# An antibody Fv against Q58428: review of interface mutants

The starting design was an antibody Fv modelled against the protein with UniProt accession Q58428, where it sat mainly on the target's loops.

Target sequence: SGGKDINYIEVNYEIKKGSLFPPGFVDCNENISYNDEVVLIKDDTFLGIGRALMSGFEMKKAKHGALVNIRNVKS

Starting design: VH: QITLKESGPTLVKPTQTLTLTCSFSGFSLTTSGMGVGWIRQPPGKALEWLALIDYDDSKYHTTSLKTRLTISKDTSKNQVVLTMTNMDPVDTATYYCARYYYDFYSGSDYFDYWGQGTTVTVSS VL: ELVLTQPPSVSAAPGQKVTISCSGSSSNIMNQYVSWYQQLPGTAPKLLIYDNNKRPSGIPDRFSGSKSGTSATLGITGLQTGDEADYYCGTWDSSRRGYVFGGGTELTVL

The predicted pose of the binder on its target:
Amino acid sequence: SGGKDINYIEVNYEIKKGSLFPPGFVDCNENISYNDEVVLIKDDTFLGIGRALMSGFEMKKAKHGALVNIRNVKS
Amino acid sequence: QITLKESGPTLVKPTQTLTLTCSFSGFSLTTSGMGVGWIRQPPGKALEWLALIDYDDSKYHTTSLKTRLTISKDTSKNQVVLTMTNMDPVDTATYYCARYYYDFYSGSDYFDYWGQGTTVTVSS
Amino acid sequence: ELVLTQPPSVSAAPGQKVTISCSGSSSNIMNQYVSWYQQLPGTAPKLLIYDNNKRPSGIPDRFSGSKSGTSATLGITGLQTGDEADYYCGTWDSSRRGYVFGGGTELTVL
Repeated sequence: SGGKDINYIEVNYEIKKGSLFPPGFVDCNENISYNDEVVLIKDDTFLGIGRALMSGFEMKKAKHGALVNIRNVKS
Repeated sequence: QITLKESGPTLVKPTQTLTLTCSFSGFSLTTSGMGVGWIRQPPGKALEWLALIDYDDSKYHTTSLKTRLTISKDTSKNQVVLTMTNMDPVDTATYYCARYYYDFYSGSDYFDYWGQGTTVTVSS
Repeated sequence: ELVLTQPPSVSAAPGQKVTISCSGSSSNIMNQYVSWYQQLPGTAPKLLIYDNNKRPSGIPDRFSGSKSGTSATLGITGLQTGDEADYYCGTWDSSRRGYVFGGGTELTVL
């Protein structure tokens, strides 16, 4: 599926439960809204599920603070 | 050695504009991950964050005072300036500047070095 | 708007242990790194704990931090009279793009 239909967030590392912060962020669907469920991916591989702490548009610009609450990590 | 020092008037009248300068050494606001923020503390009360300016000139202000606050930097002088308009006696406080450090690896950020503070009294 | 709630005061005898809580008004807000600041009487605050549980150089290991759920905790063991101070938690609030301090806790060593 195209990334535009899915609330995806691309990361640059293997995630753990906790929070995604800007250094680990690569890209996202900018249409994500605050509190949306999101899927975390790396190199097109599903890593887990989280909840957005800001919009996707804001995530692309953020320098401080958590972007996503990572709730579930693929085992 | 990192140091910060606040300077400006210690007494202002209601409605006047307060201008405070933070002069610092031991780091530069041209360095990625560096910022300087302002925090105030009314006598006997809690710390209140006011504003922050980052190395890339990104600026943040506490929501309740956003229309009254302006923050700027002069990187050639290692100075950050806070301006607060329409001062009122409730704004009487000690004003601190502090370095805001951003860790590019973890994404954490915190105030790691603080100035000694300057007390500003707002009175007729 | 995020509110970080701390007990106004705590006390304990020299040599004992005390904990100071920092509770967020919203679970989403405590997804951030939490820092703790110590303000000795008549002085500026200084960083005591960062990244929830890490100590800057020069801070003894009897100071500790932890975070669970919507609450962070500062622990101090082996209390000394020199630990009498105000303690503040602090964190970034992503929703309002700004920093927030807790209300502060006055520690008295009896």

Numbering runs sequentially along each chain, without an antibody scheme. Binder residues are marked VH or VL, and unmarked residues belong to the target.

CDR-H2 and CDR-H3 gathered around K63 and H64, with CDR-H3 also reaching P23. CDR-L1 and CDR-L3 held the continuation of that target loop, each hydrogen bonding to the backbone of A66. CDR-L1 also met S19, F21, L53 and N69, while VL R97 formed a salt bridge with E58. All structures and outcomes here were computed, and none was tested experimentally.

Each mutant was made from the template, the best design at that point, and compared with it.

## 1. VH Y102L and VL Q32K

VH Y102 lay against P23, K63 and H64 and hydrogen bonded to the K63 backbone. VL Q32 rested on G65 and A66, bonding to the A66 backbone. With both replaced, predicted affinity fell sharply. No reliable binding mode emerged, and either lost backbone bond could have been responsible.

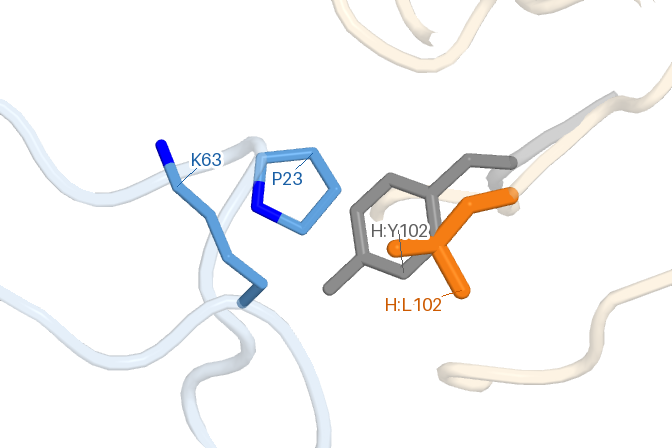
VH Y102L near target P23 and K63, with the old binder overlaid on the new pose, the old side chain gray, the new one orange and target residues blue. Each close-up shows one of several predicted models, with close polar atoms joined by dashes; the description keeps to bonds found in a majority of the models.

## 2. VL Q32D

This mutation exchanged the CDR-L1 amide bonded to A66 for a shorter acid. The mutant ranked worse, and its placement was uncertain. Aspartate's side chain cannot donate a hydrogen bond, which may matter beside this stretch of backbone.

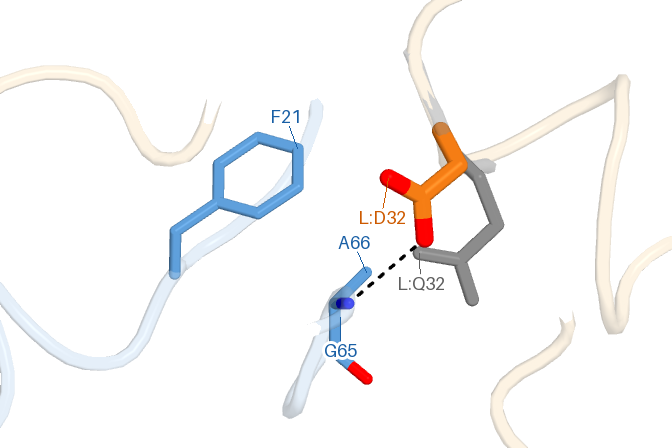
VL Q32D with target F21, G65 and A66.

## 3. VH S58D and VL Q32N

VH S58, in CDR-H2, hydrogen bonded to K63, while VL Q32 held the A66 backbone. Predicted affinity rose, and this mutant became the template. VH D58 formed a salt bridge with K63, and VL N32 kept the backbone bond with a shorter amide. Elsewhere, VL N31 gained a bond to S19 and VL S95 met Y34, although VH Y102 left P23 and VH D109 lost its bond to H64. Charge pairing and a better-fitting amide are both plausible causes.

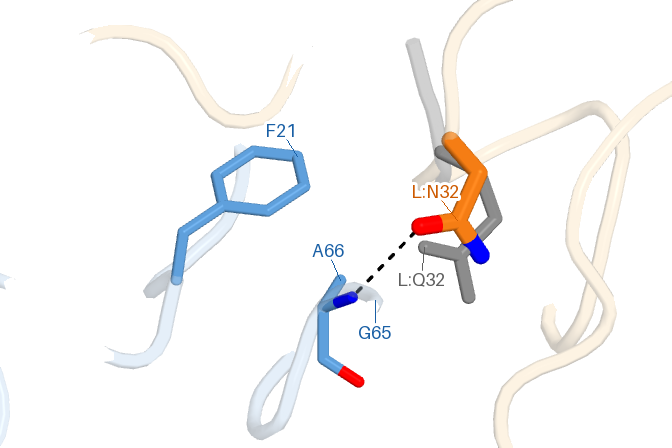
VL Q32N with target F21, G65 and A66.

## 4. VH Y60L

VH Y60, in CDR-H2, leaned on H64. Leucine left predicted affinity about level and was not kept. It still contacted H64, suggesting that the ring was dispensable. K63 traded its salt bridge with VH D58 for one with VH D54, so neighbouring acids may substitute for each other.

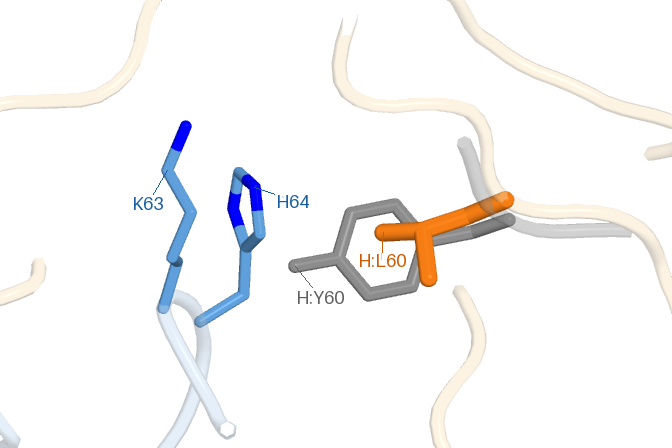
VH Y60L beside target K63 and H64.

## 5. VH D58S and VL N32S

Serines replaced the acid paired with K63 and the amide bonded to A66. The mutant came out far behind in the prediction, with no dependable pose. The starting design had docked with VH S58, which casts suspicion on a VL serine too short to reach A66, but the effects were not separated.

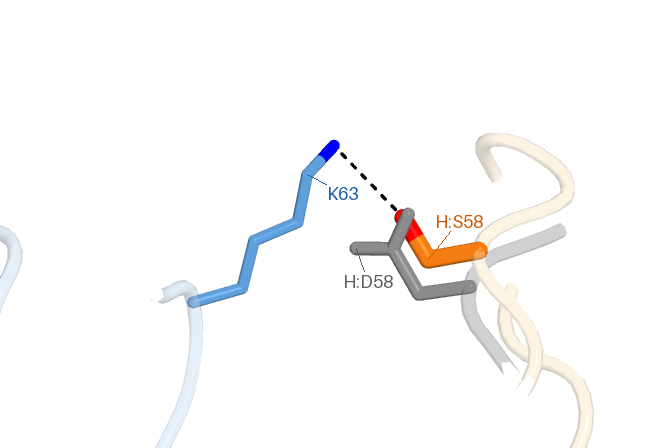
VH D58S beside target K63.

## 6. VH D58S and VL S94E

VH D58 paired with K63, and VL S94, in CDR-L3, hydrogen bonded to the A66 backbone. Predicted affinity decreased greatly, and the contacts could not be trusted. Glutamate may have crowded a site suited to a small hydroxyl, on top of any cost from removing the salt bridge.

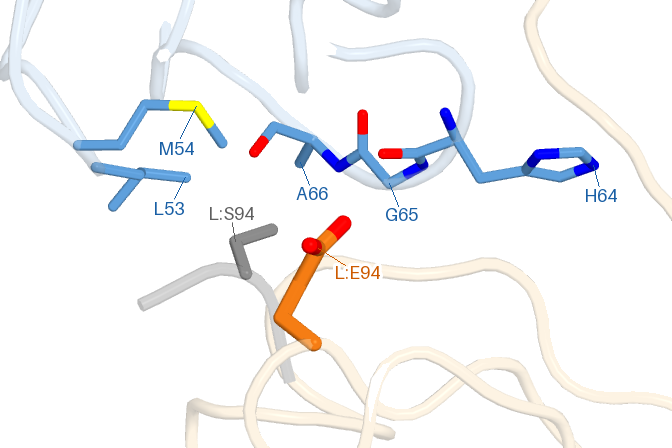
VL S94E among target L53, M54, H64, G65 and A66.

## 7. VH Y100H and VH F104H

In CDR-H3, VH Y100 rested on H64, while VH F104 only grazed P23 and K63. The pair ranked about the same, and the template stood. VH H100 largely withdrew from H64, but VH H104 and VH Y105 settled against P23, and VH D109 regained its bond to H64. Gains and losses may have cancelled.

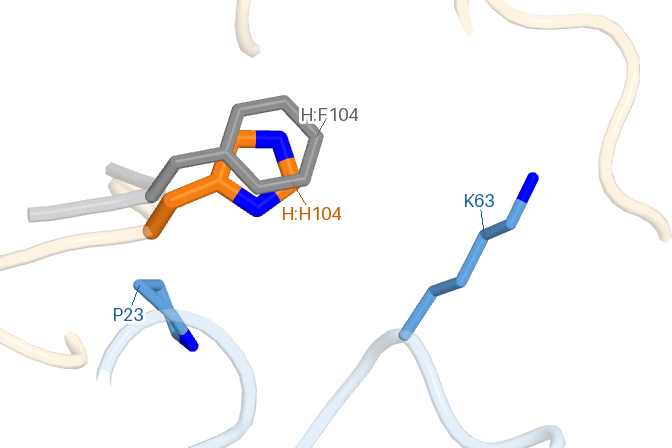
VH F104H near target P23 and K63.

## 8. VH F104Y and VL M30E

Both original residues were peripheral, VH F104 brushing P23 and K63 and VL M30 brushing N69. This mutant was expected to be a stronger binder, and both mutations were carried forward. VH Y104 packed against P23, whereas VL E30 still scarcely reached N69. Aromatic rings pack well on proline, which offers an explanation, though the glutamate may also have contributed.

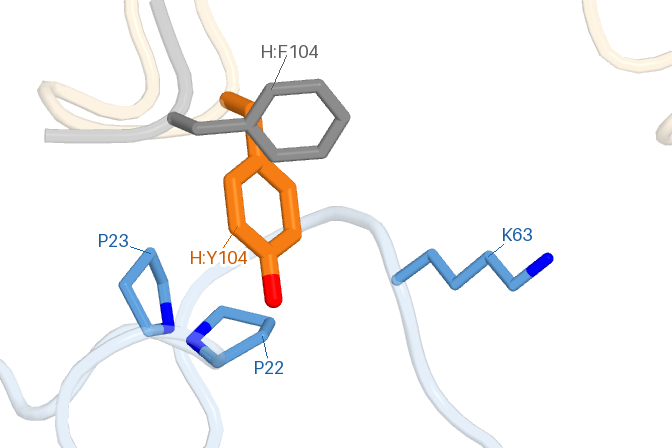
VH F104Y near target P22, P23 and K63.

## 9. VL N32Y

Tyrosine replaced the asparagine that bonded to the A66 backbone. The mutant ranked far worse and could not be placed with confidence. The ring was probably too bulky for a position so close to the target's main chain.

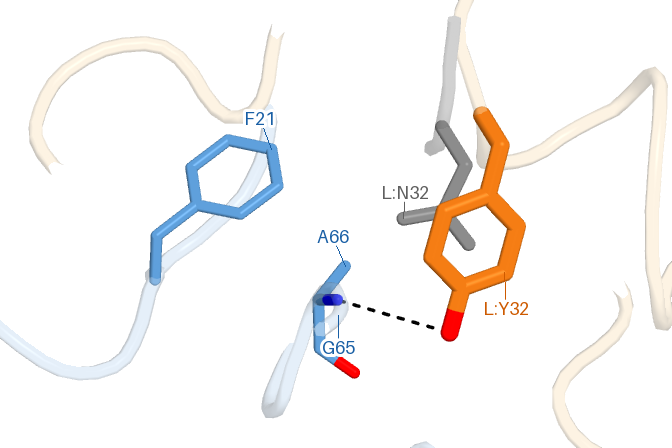
VL N32Y with target F21, G65 and A66.

## 10. VL E30M and VL N32R

VL E30 made marginal contact with N69, and VL N32 held A66. Predicted affinity fell steeply, leaving no credible pose. Methionine had been accommodated in earlier templates, so the long, charged arginine was the likelier cause.

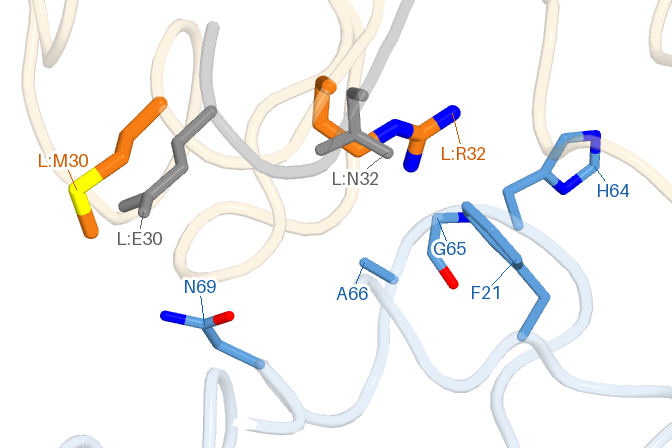
VL N32R and VL E30M with target F21, H64, G65, A66 and N69.

## 11. VL S95Y

VL S95, in CDR-L3, lay against Y34. Predicted affinity increased greatly, making this the new template. VL Y95 kept the same partner, and across the interface VH Y102 gained a hydrogen bond to the G65 backbone. A ring presumably offered Y34 much more surface than serine had, and may have seated the whole Fv better.

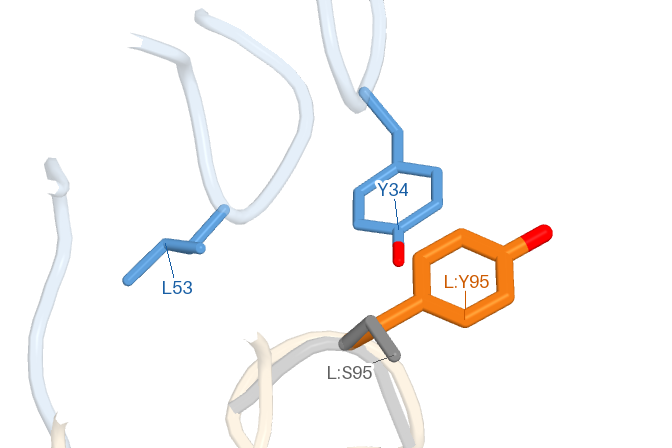
VL S95Y beside target Y34 and L53.

## 12. VH Y100T and VL N31Q

In this template VH Y100 both packed against H64 and hydrogen bonded to it. VL N31 bonded to S19 and contacted L53 and N69. The mutant came out behind in the prediction. VH T100 hardly reached H64, although VH D54 and VH D109 now bonded to it, and VL Q31 added bonds to N69 and the S19 backbone. These additions apparently did not repay the loss of the ring and of the bond from VH Y102 to G65, though neither mutation was tried alone.

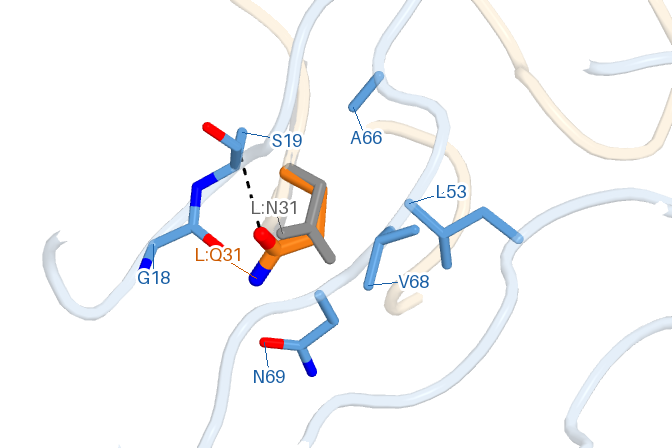
VL N31Q among target G18, S19, L53, A66, V68 and N69.

## 13. VL S27F

VL S27, in CDR-L1, sat at the fringe of Y34 and L53. The mutant was expected to be a much weaker binder. Phenylalanine packed against both residues, but VH Y102 lost its G65 bond and VH Y104 lost contact with P22. Bulk at this edge may have tilted CDR-H3 away from its site.

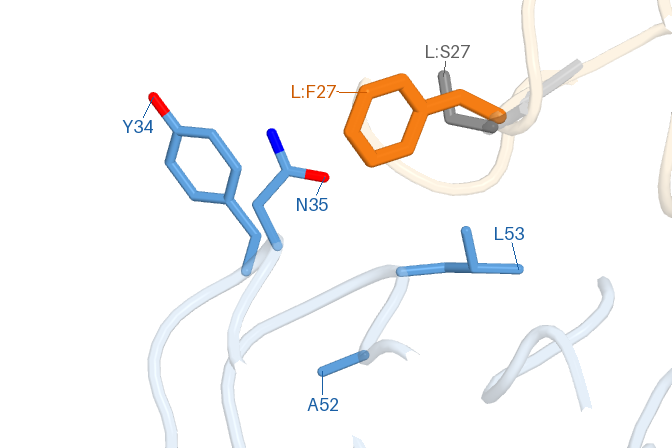
VL S27F near target Y34, N35, A52 and L53.

## 14. VL N32Y

The asparagine bonded to A66 was again changed to tyrosine, now with VL Y95 present. Predicted affinity fell far below the template's, and the pose was again unresolved. Better packing elsewhere evidently did not offset a ring here.

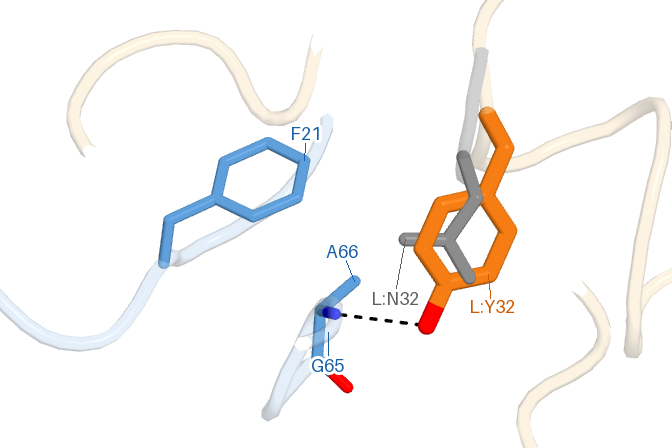
VL N32Y beside target F21, G65 and A66.

## The final design and what the target wants

Mutant 11 was the best overall and ranked far better than the starting design. It carried VH S58D, VH F104Y, VL M30E, VL Q32N and VL S95Y.

Final design: VH: QITLKESGPTLVKPTQTLTLTCSFSGFSLTTSGMGVGWIRQPPGKALEWLALIDYDDDKYHTTSLKTRLTISKDTSKNQVVLTMTNMDPVDTATYYCARYYYDYYSGSDYFDYWGQGTTVTVSS VL: ELVLTQPPSVSAAPGQKVTISCSGSSSNIENNYVSWYQQLPGTAPKLLIYDNNKRPSGIPDRFSGSKSGTSATLGITGLQTGDEADYYCGTWDSYRRGYVFGGGTELTVL

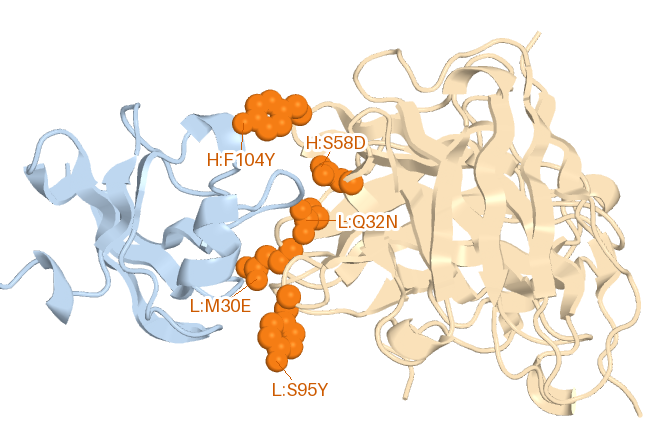
The final complex, with the target pale blue, the binder pale orange and side chains that differ from the start as orange spheres.

The predictions favor a binder centred on the target loop from K63 to A66. Acids at VH 56 and 58 pair with K63, while aromatics at VH 100, VH 102 and VL 92 surround H64. Small, neutral polar residues, VL N32 and VL S94, bond to the A66 backbone. Around this core, VL N31 holds S19, VL R97 pairs with E58, and tyrosines at VH 104 and 105 cover the proline patch. Tyrosine at VL 95, facing Y34, was the only gain traced to a single mutation, and VH 60 tolerated leucine.

The predictions disfavor bulk or charge at VL 32, where every mutant without an amide ranked worse, and a large ring at VL 27 despite its added contacts. Glutamate at VL 94, threonine at VH 100 and removal of the VH 58 acid also look best avoided, although that evidence comes only from paired mutations.